The target is the UPF0538 protein C2orf76 homolog from Danio rerio: MMCDRAVLTVRLVRSFEHRNFKPLVFKDVNLDQTVDEFISFVKQDISVRAGLPPPFRKFDYDTLKIIHQAHGAKTNELVMSLEDDEKLILREGCRLRACGVANETELAFFKMTDYIKFKADPHSEW

The starting binder is an antibody Fv: VH: QVQLQESGPGLVKPSQTLSLTCSFSGFSSSISDLSFGWIRQPSGKGLEWLAHIHLNDVTHYNPSLKSRLTISKDTSKNQVSLKITSVTAADTAVYFCAREPSPYYDYGSWGQGTLVTVSS VL: DIQMTQSTSSLSASVGDRVTITCRASQSIGYRLNWYQQKPGKAVKLLIYWAAFLQSGVPSRFSGSGSGTDYTLTISSLQQEDFATYFCQQFRSSSYTFGQGTKLEIK

Modelled complex:
């Protein structure tokens, strides 16, 4: 009826410091559902998804943030901006479309307490 | 520094509409980019959350009061408002406005509060 | 609705004491909990957000901990200025709720 079905990429972030993340693709996503409903859907999918390593399956992800493409020259796996949290973190109680999610949006899915710690002392170990 | 100040009528008669405003100073940008809430405290009692307005203008209300509450932003006046219809003595309280500076926490900055008394 | 219970309404302590204030949610809130301090005649002050993170300008003697339904605020060495009422507040749902408050008084 409406153009509200989307393809979204959800990057599971197990660790910011160690860049432990895995992308998952979700098709036919209804952008008029709430953030809470989508989080529940993704968590249920993770629990049964074949090929997902156990550390990614049993982690308590709680927060979604829109990932913007890198701003230019560099393409790397640290492309999630630490800025604009107030606009890019999906507020629970909002609908995906109202939070700025559109077709082909990439989202980081992480534990907020890990993110707050990482922002306070951002460094990568490689 | 961001400062918030509530303004209200002080005294309101039962059945009338209570109108409160919250004025802001110390911002480098418009309040349209900010989220705000209203909280009240009856004398000798705890804090009761009333309403929240998000930076994208999505609103949420205390469900026990939802039919009586309206929160809004007026960017031209740099103000956030709360209206409560059909007031009774139970609405007597100190009313606070507060700003949500980020999605990490709600209400990092509060006003000093304004007392509203509902009396015949 | 998620009910927040602070089972202790009043607590007496002396300067230098270690004080723990508890807060229990009626269901799991996943660290979505703030602590506030209220003194008469002063604006309410945010102390702790996301259960454990100290707001800027808050002394390091304040700390928060907990998970699931059970959360605590700890003051490691009580100072004269810490006598106040303390509220927890959940933001797990879009209908925020506060605990009833714990008044910390001079023994």
């Amino acid at each position: 009826m409406m153009c509200d079905r989307a393809v979204l990429t959800v990057r599971l972030v197990r660790s910011f410091e160690h860049r432990n993340f895995k992308p998952l693709v979700f098709k036919d996503v209804n952008l008029d559902q709430t953030v809470d409903e989508f989080i529940s859907f993704v968590k249920q999918d993770i629990s049964v998804r074949a090929g997902l390593p156990p550390p990614f399956r049993k982690f308590d992800y709680d927060t979604l943030k829109i990932i913007h493409q890198a701003h230019g020259a560099k393409t790397n796996e640290l492309v999630m901006s630490l800025e604009d949290d107030e606009k890019l973190i999906l507020r629970e109680g909002c609908r995906l479309r109202a939070c700025g999610v559109a077709n082909e949006t990439e989202l980081a899915f992480f534990k907020m307490t890990d993110y707050i710690k990482f922002k306070a002392d951002p460094h990568s170990e490689w | 520094q961001v400062q918030l100040q509530e303004s209200g009528p002080g005294l309101v008669k039962p059945s009338q509409t209570l109108s409160l405003t919250c004025s802001f100073s110390g911002f480098s940008s418009s309040i349209s980019d900010l989220s705000f809430g209203w909280i009240r405290q009856p004398s000798g009692k705890g804090l009761e959350w009333l309403a929240h307005i998000h930076l994208n203008d999505v609103t949420h209300y205390n469900p026990s009061l939802k039919s009586r509450l309206t929160i809004s932003k007026d960017t031209s006046k740099n103000q956030v408002s709360l209206k409560i219809t059909s007031v009774t003595a139970a609405d007597t309280a100190v009313y606070f406005c507060a700003r949500e500076p980020s999605p990490y926490y709600d209400y990092g900055s509060w006003g000093q509060g304004t007392l509203v008394t509902v009396s015949s | 609705d998620i009910q927040m219970t602070q089972s202790t309404s009043s607590l007496s302590a002396s300067v230098g004491d270690r004080v723990t204030i508890t807060c229990r949610a009626s269901q799991s809130i996943g660290y979505r909990l703030n602590w506030y301090q209220q003194k008469p005649g002063k604006a309410v002050k945010l102390l702790i957000y996301w259960a454990a993170f100290l707001q800027s300008g808050v002394p390091s003697r304040f700390s928060g901990s907990g998970s699931g339904t059970d959360y605590t605020l700890t003051i490691s060495s009580l100072q004269q200025e810490d006598f106040a009422t303390y509220f927890c507040q959940q933001f797990r749902s879009s209908s925020y709720t506060f605990g009833q408050g714990t008044k910390l008084e001079i023994k």

Numbering is sequential along each chain. Binder residues are labelled heavy or light, and unlabelled residues are the target's. The site centres on a loop from I89 to R95, flanked by helical residues including D85, E86, K87 and A98. At the start, heavy E100 forms a salt bridge with R91, heavy H52 and H54 lie against that arginine, and light R32 and R92 pair with E92. Heavy Y104 and light Y49, W50 and F53 cover a helical patch around M112 and I116. All structures are predictions, and every outcome is inferred from them rather than measured.

The starting binder is the first reference. Trial 1 replaces S with T at heavy position 29, together with S to G at light position 94 and Y to F at light position 96. These replacements are predicted to enhance affinity. Without the hydroxyl, light F96 loses a hydrogen bond to R91, and light G94 only grazes E92. Light S93, however, gains hydrogen bonds to D36 and E92, while light R92 loses its salt bridge to E92. Glycine may let the light loop settle differently, though no replacement is isolated. All three enter the reference.

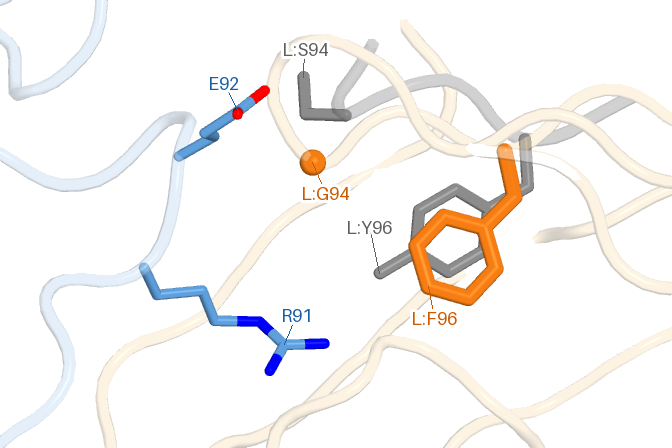
Y to F at light position 96 and S to G at light position 94 beside R91 and E92, with old side chains gray, new ones orange and target residues blue. In every panel, a dashed line is a polar contact in that particular model; the text counts only contacts that most of the models share.

Trial 2 makes Y to D at heavy position 105, Y to H at light position 31 and S to H at light position 93. Against the reference, binding is predicted to be unchanged. Heavy D105 trades packing against R91 and a hydrogen bond to the E92 backbone for a salt bridge with R91, plausibly an even exchange. Light H93 keeps the serine's hydrogen bonds, and light H31 gives up only marginal contacts.

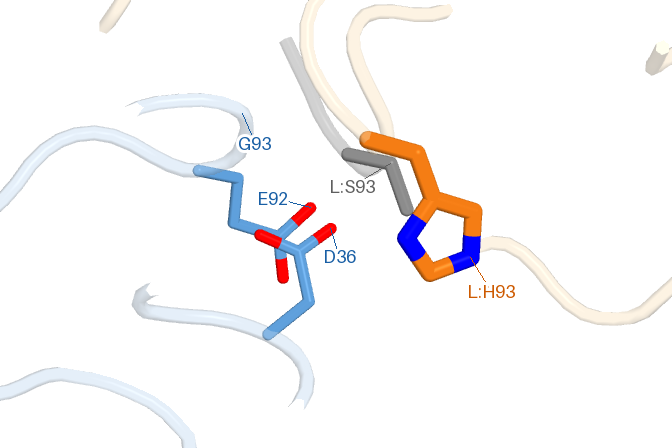
S to H at light position 93, with D36, E92 and G93.

Trial 3 alters the binder by L to R at heavy position 55, Y to S at heavy position 105 and F to K at light position 91. Its modelled grip is kept as it was. Heavy R55 still lies against E86 and K87, despite sharing the lysine's charge, and light K91 remains peripheral. Heavy S105 loses the tyrosine's contacts, suggesting that this ring is dispensable.

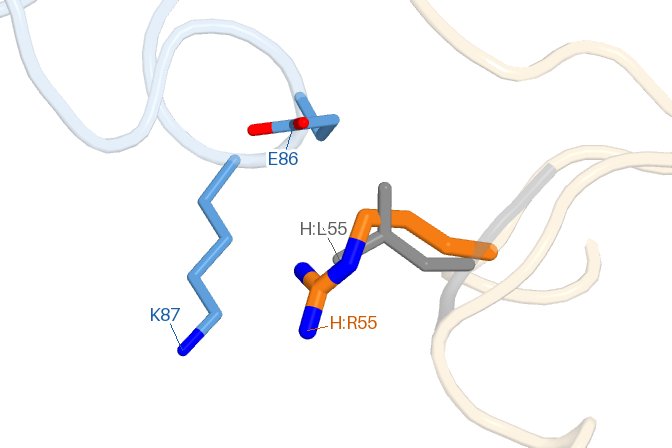
L to R at heavy position 55, with E86 and K87.

Trial 4 makes H to S at heavy position 54, H to D at heavy position 60 and G to Y at light position 94. One would expect this variant to bind far more weakly than the reference. Heavy S54 scarcely reaches R91, heavy D60 leaves G93, and light Y94 finds no lasting contact. Coverage of the central loop thins, but the cost cannot be assigned to one replacement.

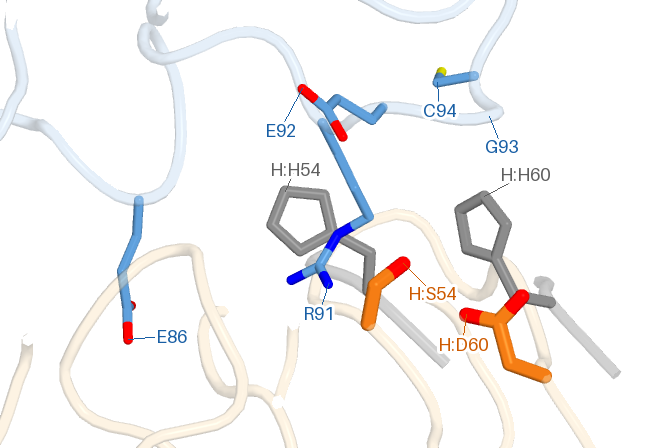
H to D at heavy position 60 and H to S at heavy position 54, with E86 and R91 to C94.

Trial 5 makes H to S at heavy position 54, Y to L at heavy position 104 and Y to F at heavy position 107. Under these replacements, predicted affinity holds steady. Heavy L104 keeps M112 but loses I116, and heavy F107 stays off the target. Heavy S54 again only skims R91, so its tolerance here points to the other two replacements in trial 4.

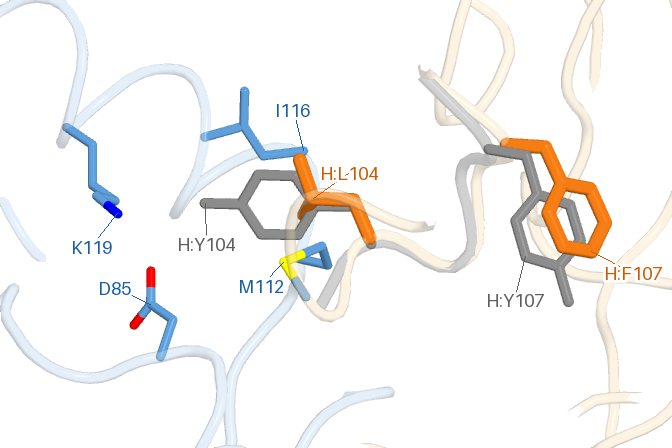
Y to L at heavy position 104 and Y to F at heavy position 107, with M112 and I116.

Trial 6 makes Y to L at heavy position 104, F to H at light position 53 and S to N at light position 93. The replacements reduce computed affinity. Heavy L104 retains both hydrophobic partners, but light H53 loses K117, and light N93 touches D36 without hydrogen bonding to it. The smaller, more polar histidine may cover the helix less well.

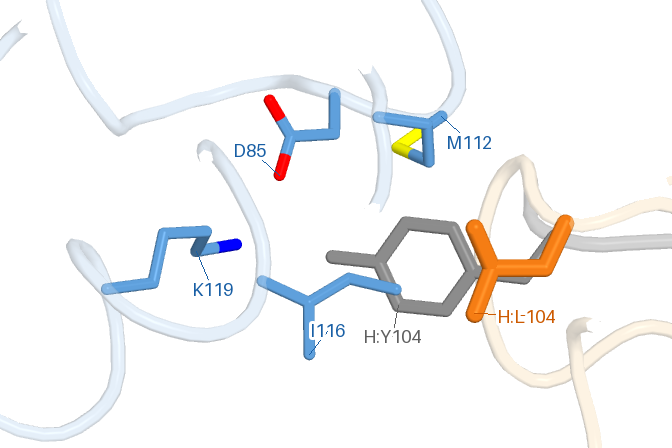
Y to L at heavy position 104, with D85, M112, I116 and K119.

Trial 7 makes V to E at heavy position 58, G to D at heavy position 108 and S to T at light position 95. Against the reference, the result is predicted to be a slightly better binder. Heavy E58 keeps the valine's contact with C94 and, being longer and polar, also reaches A98 and hydrogen bonds to the R95 backbone. It is the only one of the three at the interface, although its effect is not isolated. All three are carried forward.

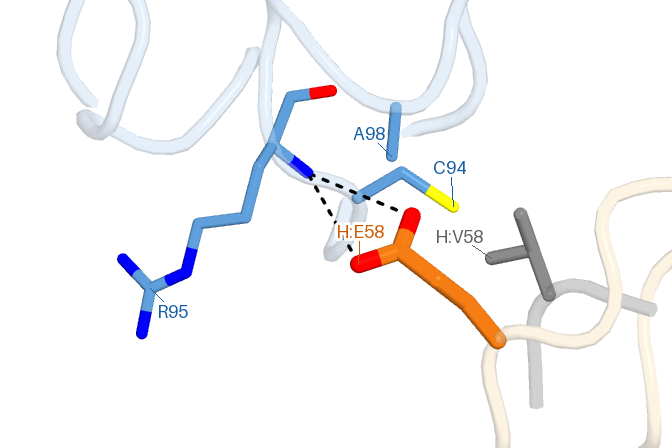
V to E at heavy position 58, with C94, R95 and A98.

Trial 8 alters the binder by N to R at heavy position 56, Y to R at heavy position 105 and F to Y at light position 53. Its predicted grip stays the same. Heavy R56 stretches along A98 to G100, moving a hydrogen bond from the backbone of A98 to that of C99. Heavy R105 leaves the interface. Light Y53 loses K117, so that loss alone seems insufficient to explain trial 6.

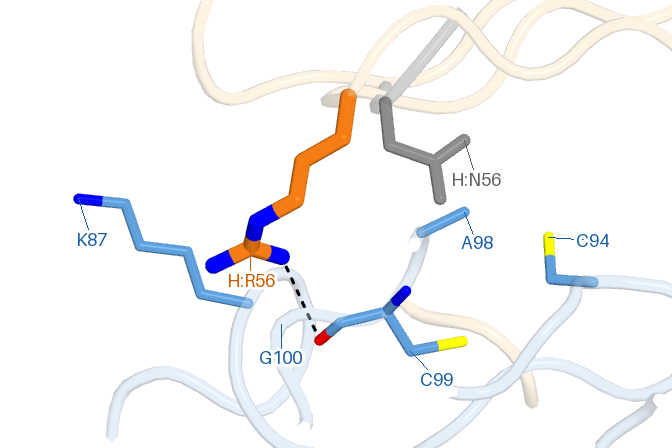
N to R at heavy position 56, with A98, C99 and G100.

Trial 9 makes D to E at heavy position 33, Y to S at light position 31 and S to G at light position 93. One would expect the variant to bind about as tightly as the reference. Heavy E33 loses a salt bridge with K87, light S31 leaves T113, and light G93 gives up the bond to D36. Its hydrogen bond to E92 survives, since that uses the binder's backbone.

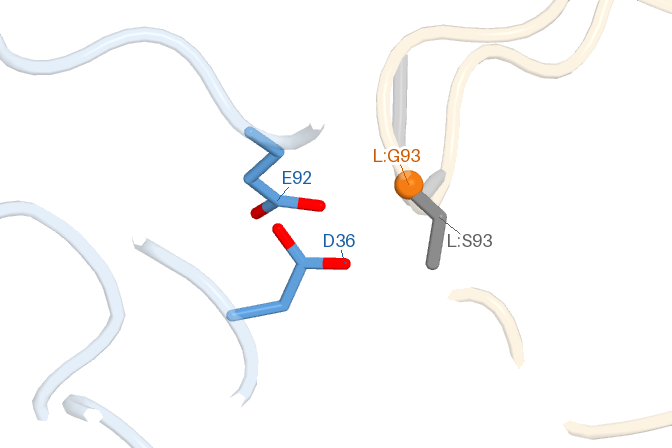
S to G at light position 93, with D36 and E92.

Trial 10 repeats D to E at heavy position 33 and S to G at light position 93, now with P to N at heavy position 101. Under this combination, predicted affinity goes up. The K87 salt bridge and D36 bond disappear again, and heavy N101 loses the proline's faint contact with E86, but the backbone of light G94 gains a hydrogen bond to R91. Comparison with trial 9 suggests an indirect benefit from removing the rigid proline, although light Y31 is also retained here. This variant becomes the reference.

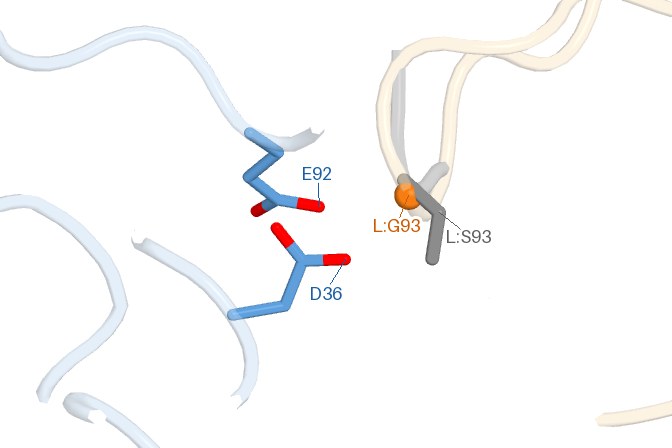
S to G at light position 93, shown beside D36 and E92.

Trial 11 makes Y to F at heavy position 107, Y to S at light position 31 and A to S at light position 52. The replacements are neutral with respect to predicted affinity. Light S31 loses the ring's contact with T113, which appears to matter little. The other two positions lie off the interface before and after.

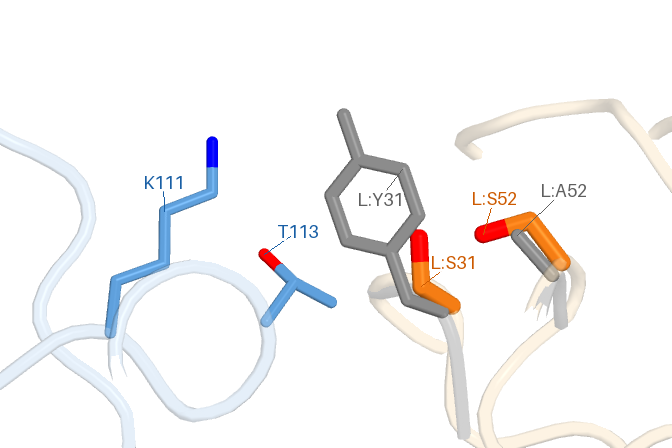
Y to S at light position 31 and A to S at light position 52, with K111 and T113.

Trial 12 makes L to R at heavy position 34, R to K at heavy position 99 and S to R at heavy position 102. These are predicted to leave the binder level with the reference. Heavy K99 loses a salt bridge with E86 despite keeping its charge. Heavy R102 adds hydrogen bonds to the E86 and I89 backbones but brings positive charge near R91, so gains and losses may cancel. Heavy R34 makes no stable contact.

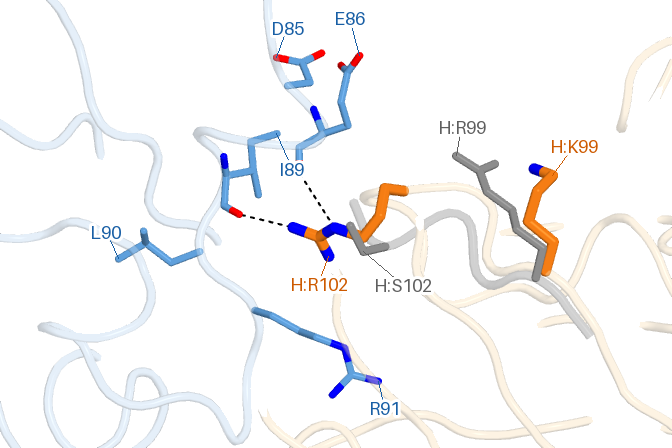
S to R at heavy position 102 and R to K at heavy position 99, with E86, I89 and R91.

Trial 13 alters the binder by H to E at heavy position 52, Y to L at light position 31 and W to Y at light position 50. Its computed grip is maintained. Heavy E52 exchanges a hydrogen bond to R91 for a salt bridge, a natural match for arginine. Light Y50 loses D62 but still covers M112 and I116, while light L31 only brushes T113.

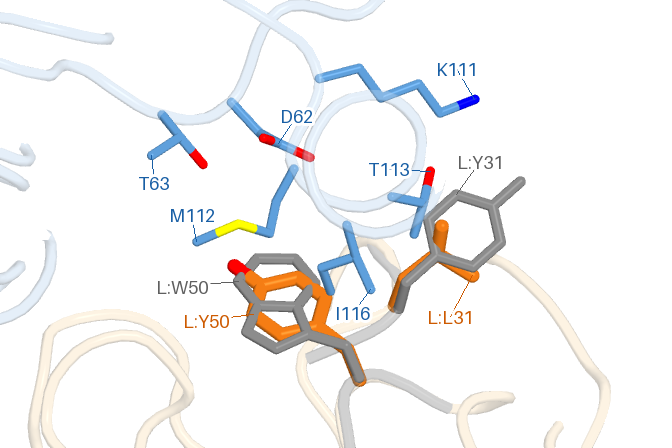
W to Y at light position 50 and Y to L at light position 31, with D62, M112, T113 and I116.

Trial 14 makes H to I at heavy position 54, N to I at heavy position 56 and W to N at light position 50. One would expect binding about as tight as that of the reference. Heavy I54 keeps R91 but not C94, and heavy I56 swaps a hydrogen bond to A98 for nonpolar contact with C94 and A98. Light N50 retains only I116. New hydrogen bonds from heavy S102 to R91 may compensate.

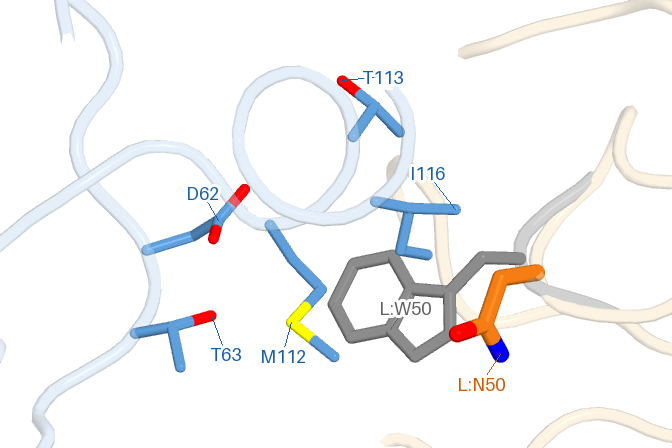
W to N at light position 50, with D62, M112 and I116.

Trial 15 makes H to D at heavy position 54, Y to T at light position 31 and G to N at light position 93. Under these replacements, modelled affinity goes down. Despite its complementary charge, heavy D54 hardly reaches R91 and loses C94, while nearby heavy N56 and E58 lose their bonds to the target backbone. Disturbance of this heavy loop is a plausible cause. Light T31 withdraws somewhat from T113, and light N93 adds contact with D36.

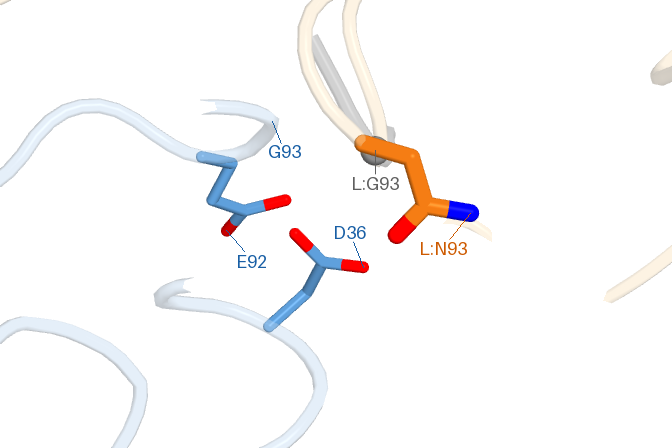
G to N at light position 93, with D36, E92 and G93.

Trial 16 makes E to F at heavy position 58, R to Y at light position 32 and G to K at light position 94. The replacements are predicted to reduce affinity greatly. Heavy F58 abandons C94, R95 and A98 for G93, neutral light Y32 cannot keep the salt bridge with E92, and light K94 loses the backbone bond to R91. Each removes a polar link to the central loop, and any could contribute.

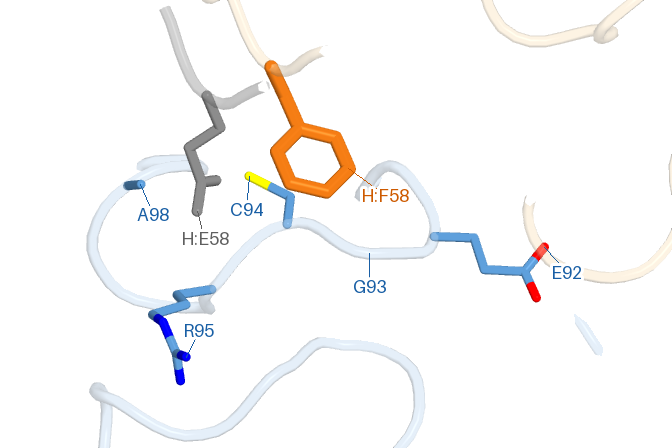
E to F at heavy position 58, with G93, C94, R95 and A98.

Trial 17 makes E to V at heavy position 58, Y to S at light position 31 and G to N at light position 93. Against the reference, binding is predicted to be unaltered. Heavy V58 keeps only C94, so the glutamate's extra contacts seem a modest asset at most. Light S31 leaves T113. Light N93 keeps the backbone bond to E92, and its tolerance here shifts suspicion in trial 15 towards heavy D54.

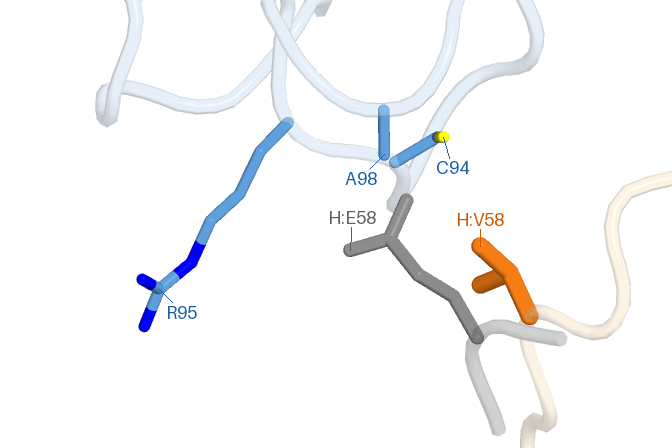
E to V at heavy position 58, with C94, R95 and A98.

Trial 18 alters the binder by H to M at heavy position 60, W to V at light position 50 and G to E at light position 94. Its predicted grip is thereby greatly loosened. The binder shifts on the target, heavy M60 loses the histidine's hydrogen bonds to R91 and G93, and light E94 loses the backbone bond to R91. Light V50 still meets M112 and I116, so the central loop is the likelier source of the loss.

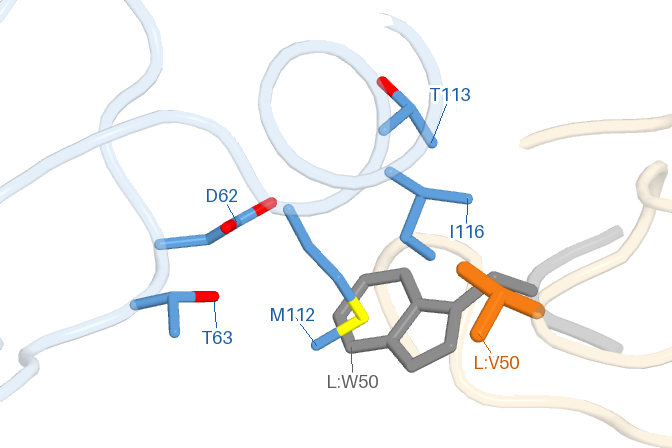
W to V at light position 50, with D62, M112 and I116.

Trial 19 makes H to Q at heavy position 54, F to W at light position 53 and R to N at light position 92. One would expect this variant to bind more weakly than the reference. Heavy Q54 gains a hydrogen bond to R91 but loses C94, light W53 loses T113, and light N92 stays at the fringe of E92. These mixed changes do not clearly explain the decline.

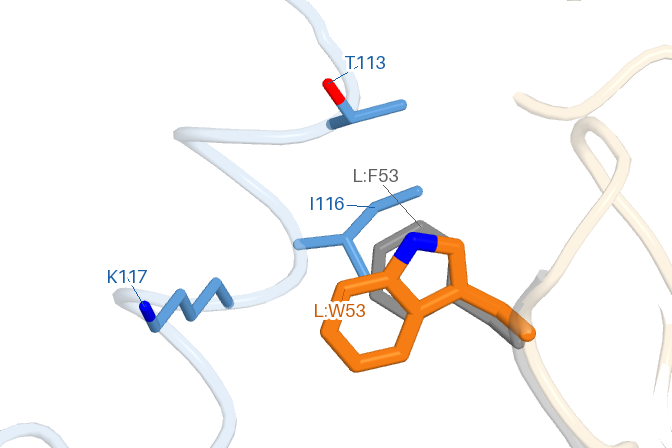
F to W at light position 53, with T113, I116 and K117.

The best design is that of trial 10, which also carries the replacements of trials 1 and 7 and is predicted to bind far better than the start, with a confidently modelled interface: VH: QVQLQESGPGLVKPSQTLSLTCSFSGFSTSISELSFGWIRQPSGKGLEWLAHIHLNDETHYNPSLKSRLTISKDTSKNQVSLKITSVTAADTAVYFCARENSPYYDYDSWGQGTLVTVSS VL: DIQMTQSTSSLSASVGDRVTITCRASQSIGYRLNWYQQKPGKAVKLLIYWAAFLQSGVPSRFSGSGSGTDYTLTISSLQQEDFATYFCQQFRGGTFTFGQGTKLEIK

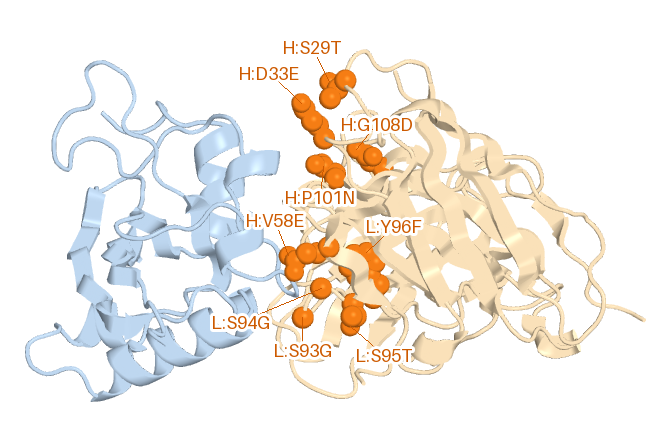
The final complex, with the target pale blue, the binder pale orange and side chains that differ from the start as orange spheres.

The predictions favor a binder that surrounds R91 and E92 with complementary charges and hydrogen bonds. An acid at heavy position 100 and an arginine at light position 32 supply the salt bridges, although neither is tested alone. Heavy position 52 accepts histidine or glutamate beside R91. Heavy H60 and light G94 appear worth preserving: every large loss includes a bulkier residue at light position 94, and two also remove heavy H60, always alongside other changes. Towards C94 and A98, heavy position 58 takes glutamate or valine.

On the M112 and I116 patch, the favored design uses aromatic side chains at heavy position 104 and light positions 49, 50 and 53, with some room for smaller residues at heavy 104 and light 50. Heavy position 105 and light position 31 tolerate varied chemistry. Besides bulk at light position 94, the predictions caution against aspartate or glutamine at heavy 54, phenylalanine at heavy 58, histidine or tryptophan at light 53, and removal of light R32 or light R92, each seen only in combinations predicted to bind more weakly.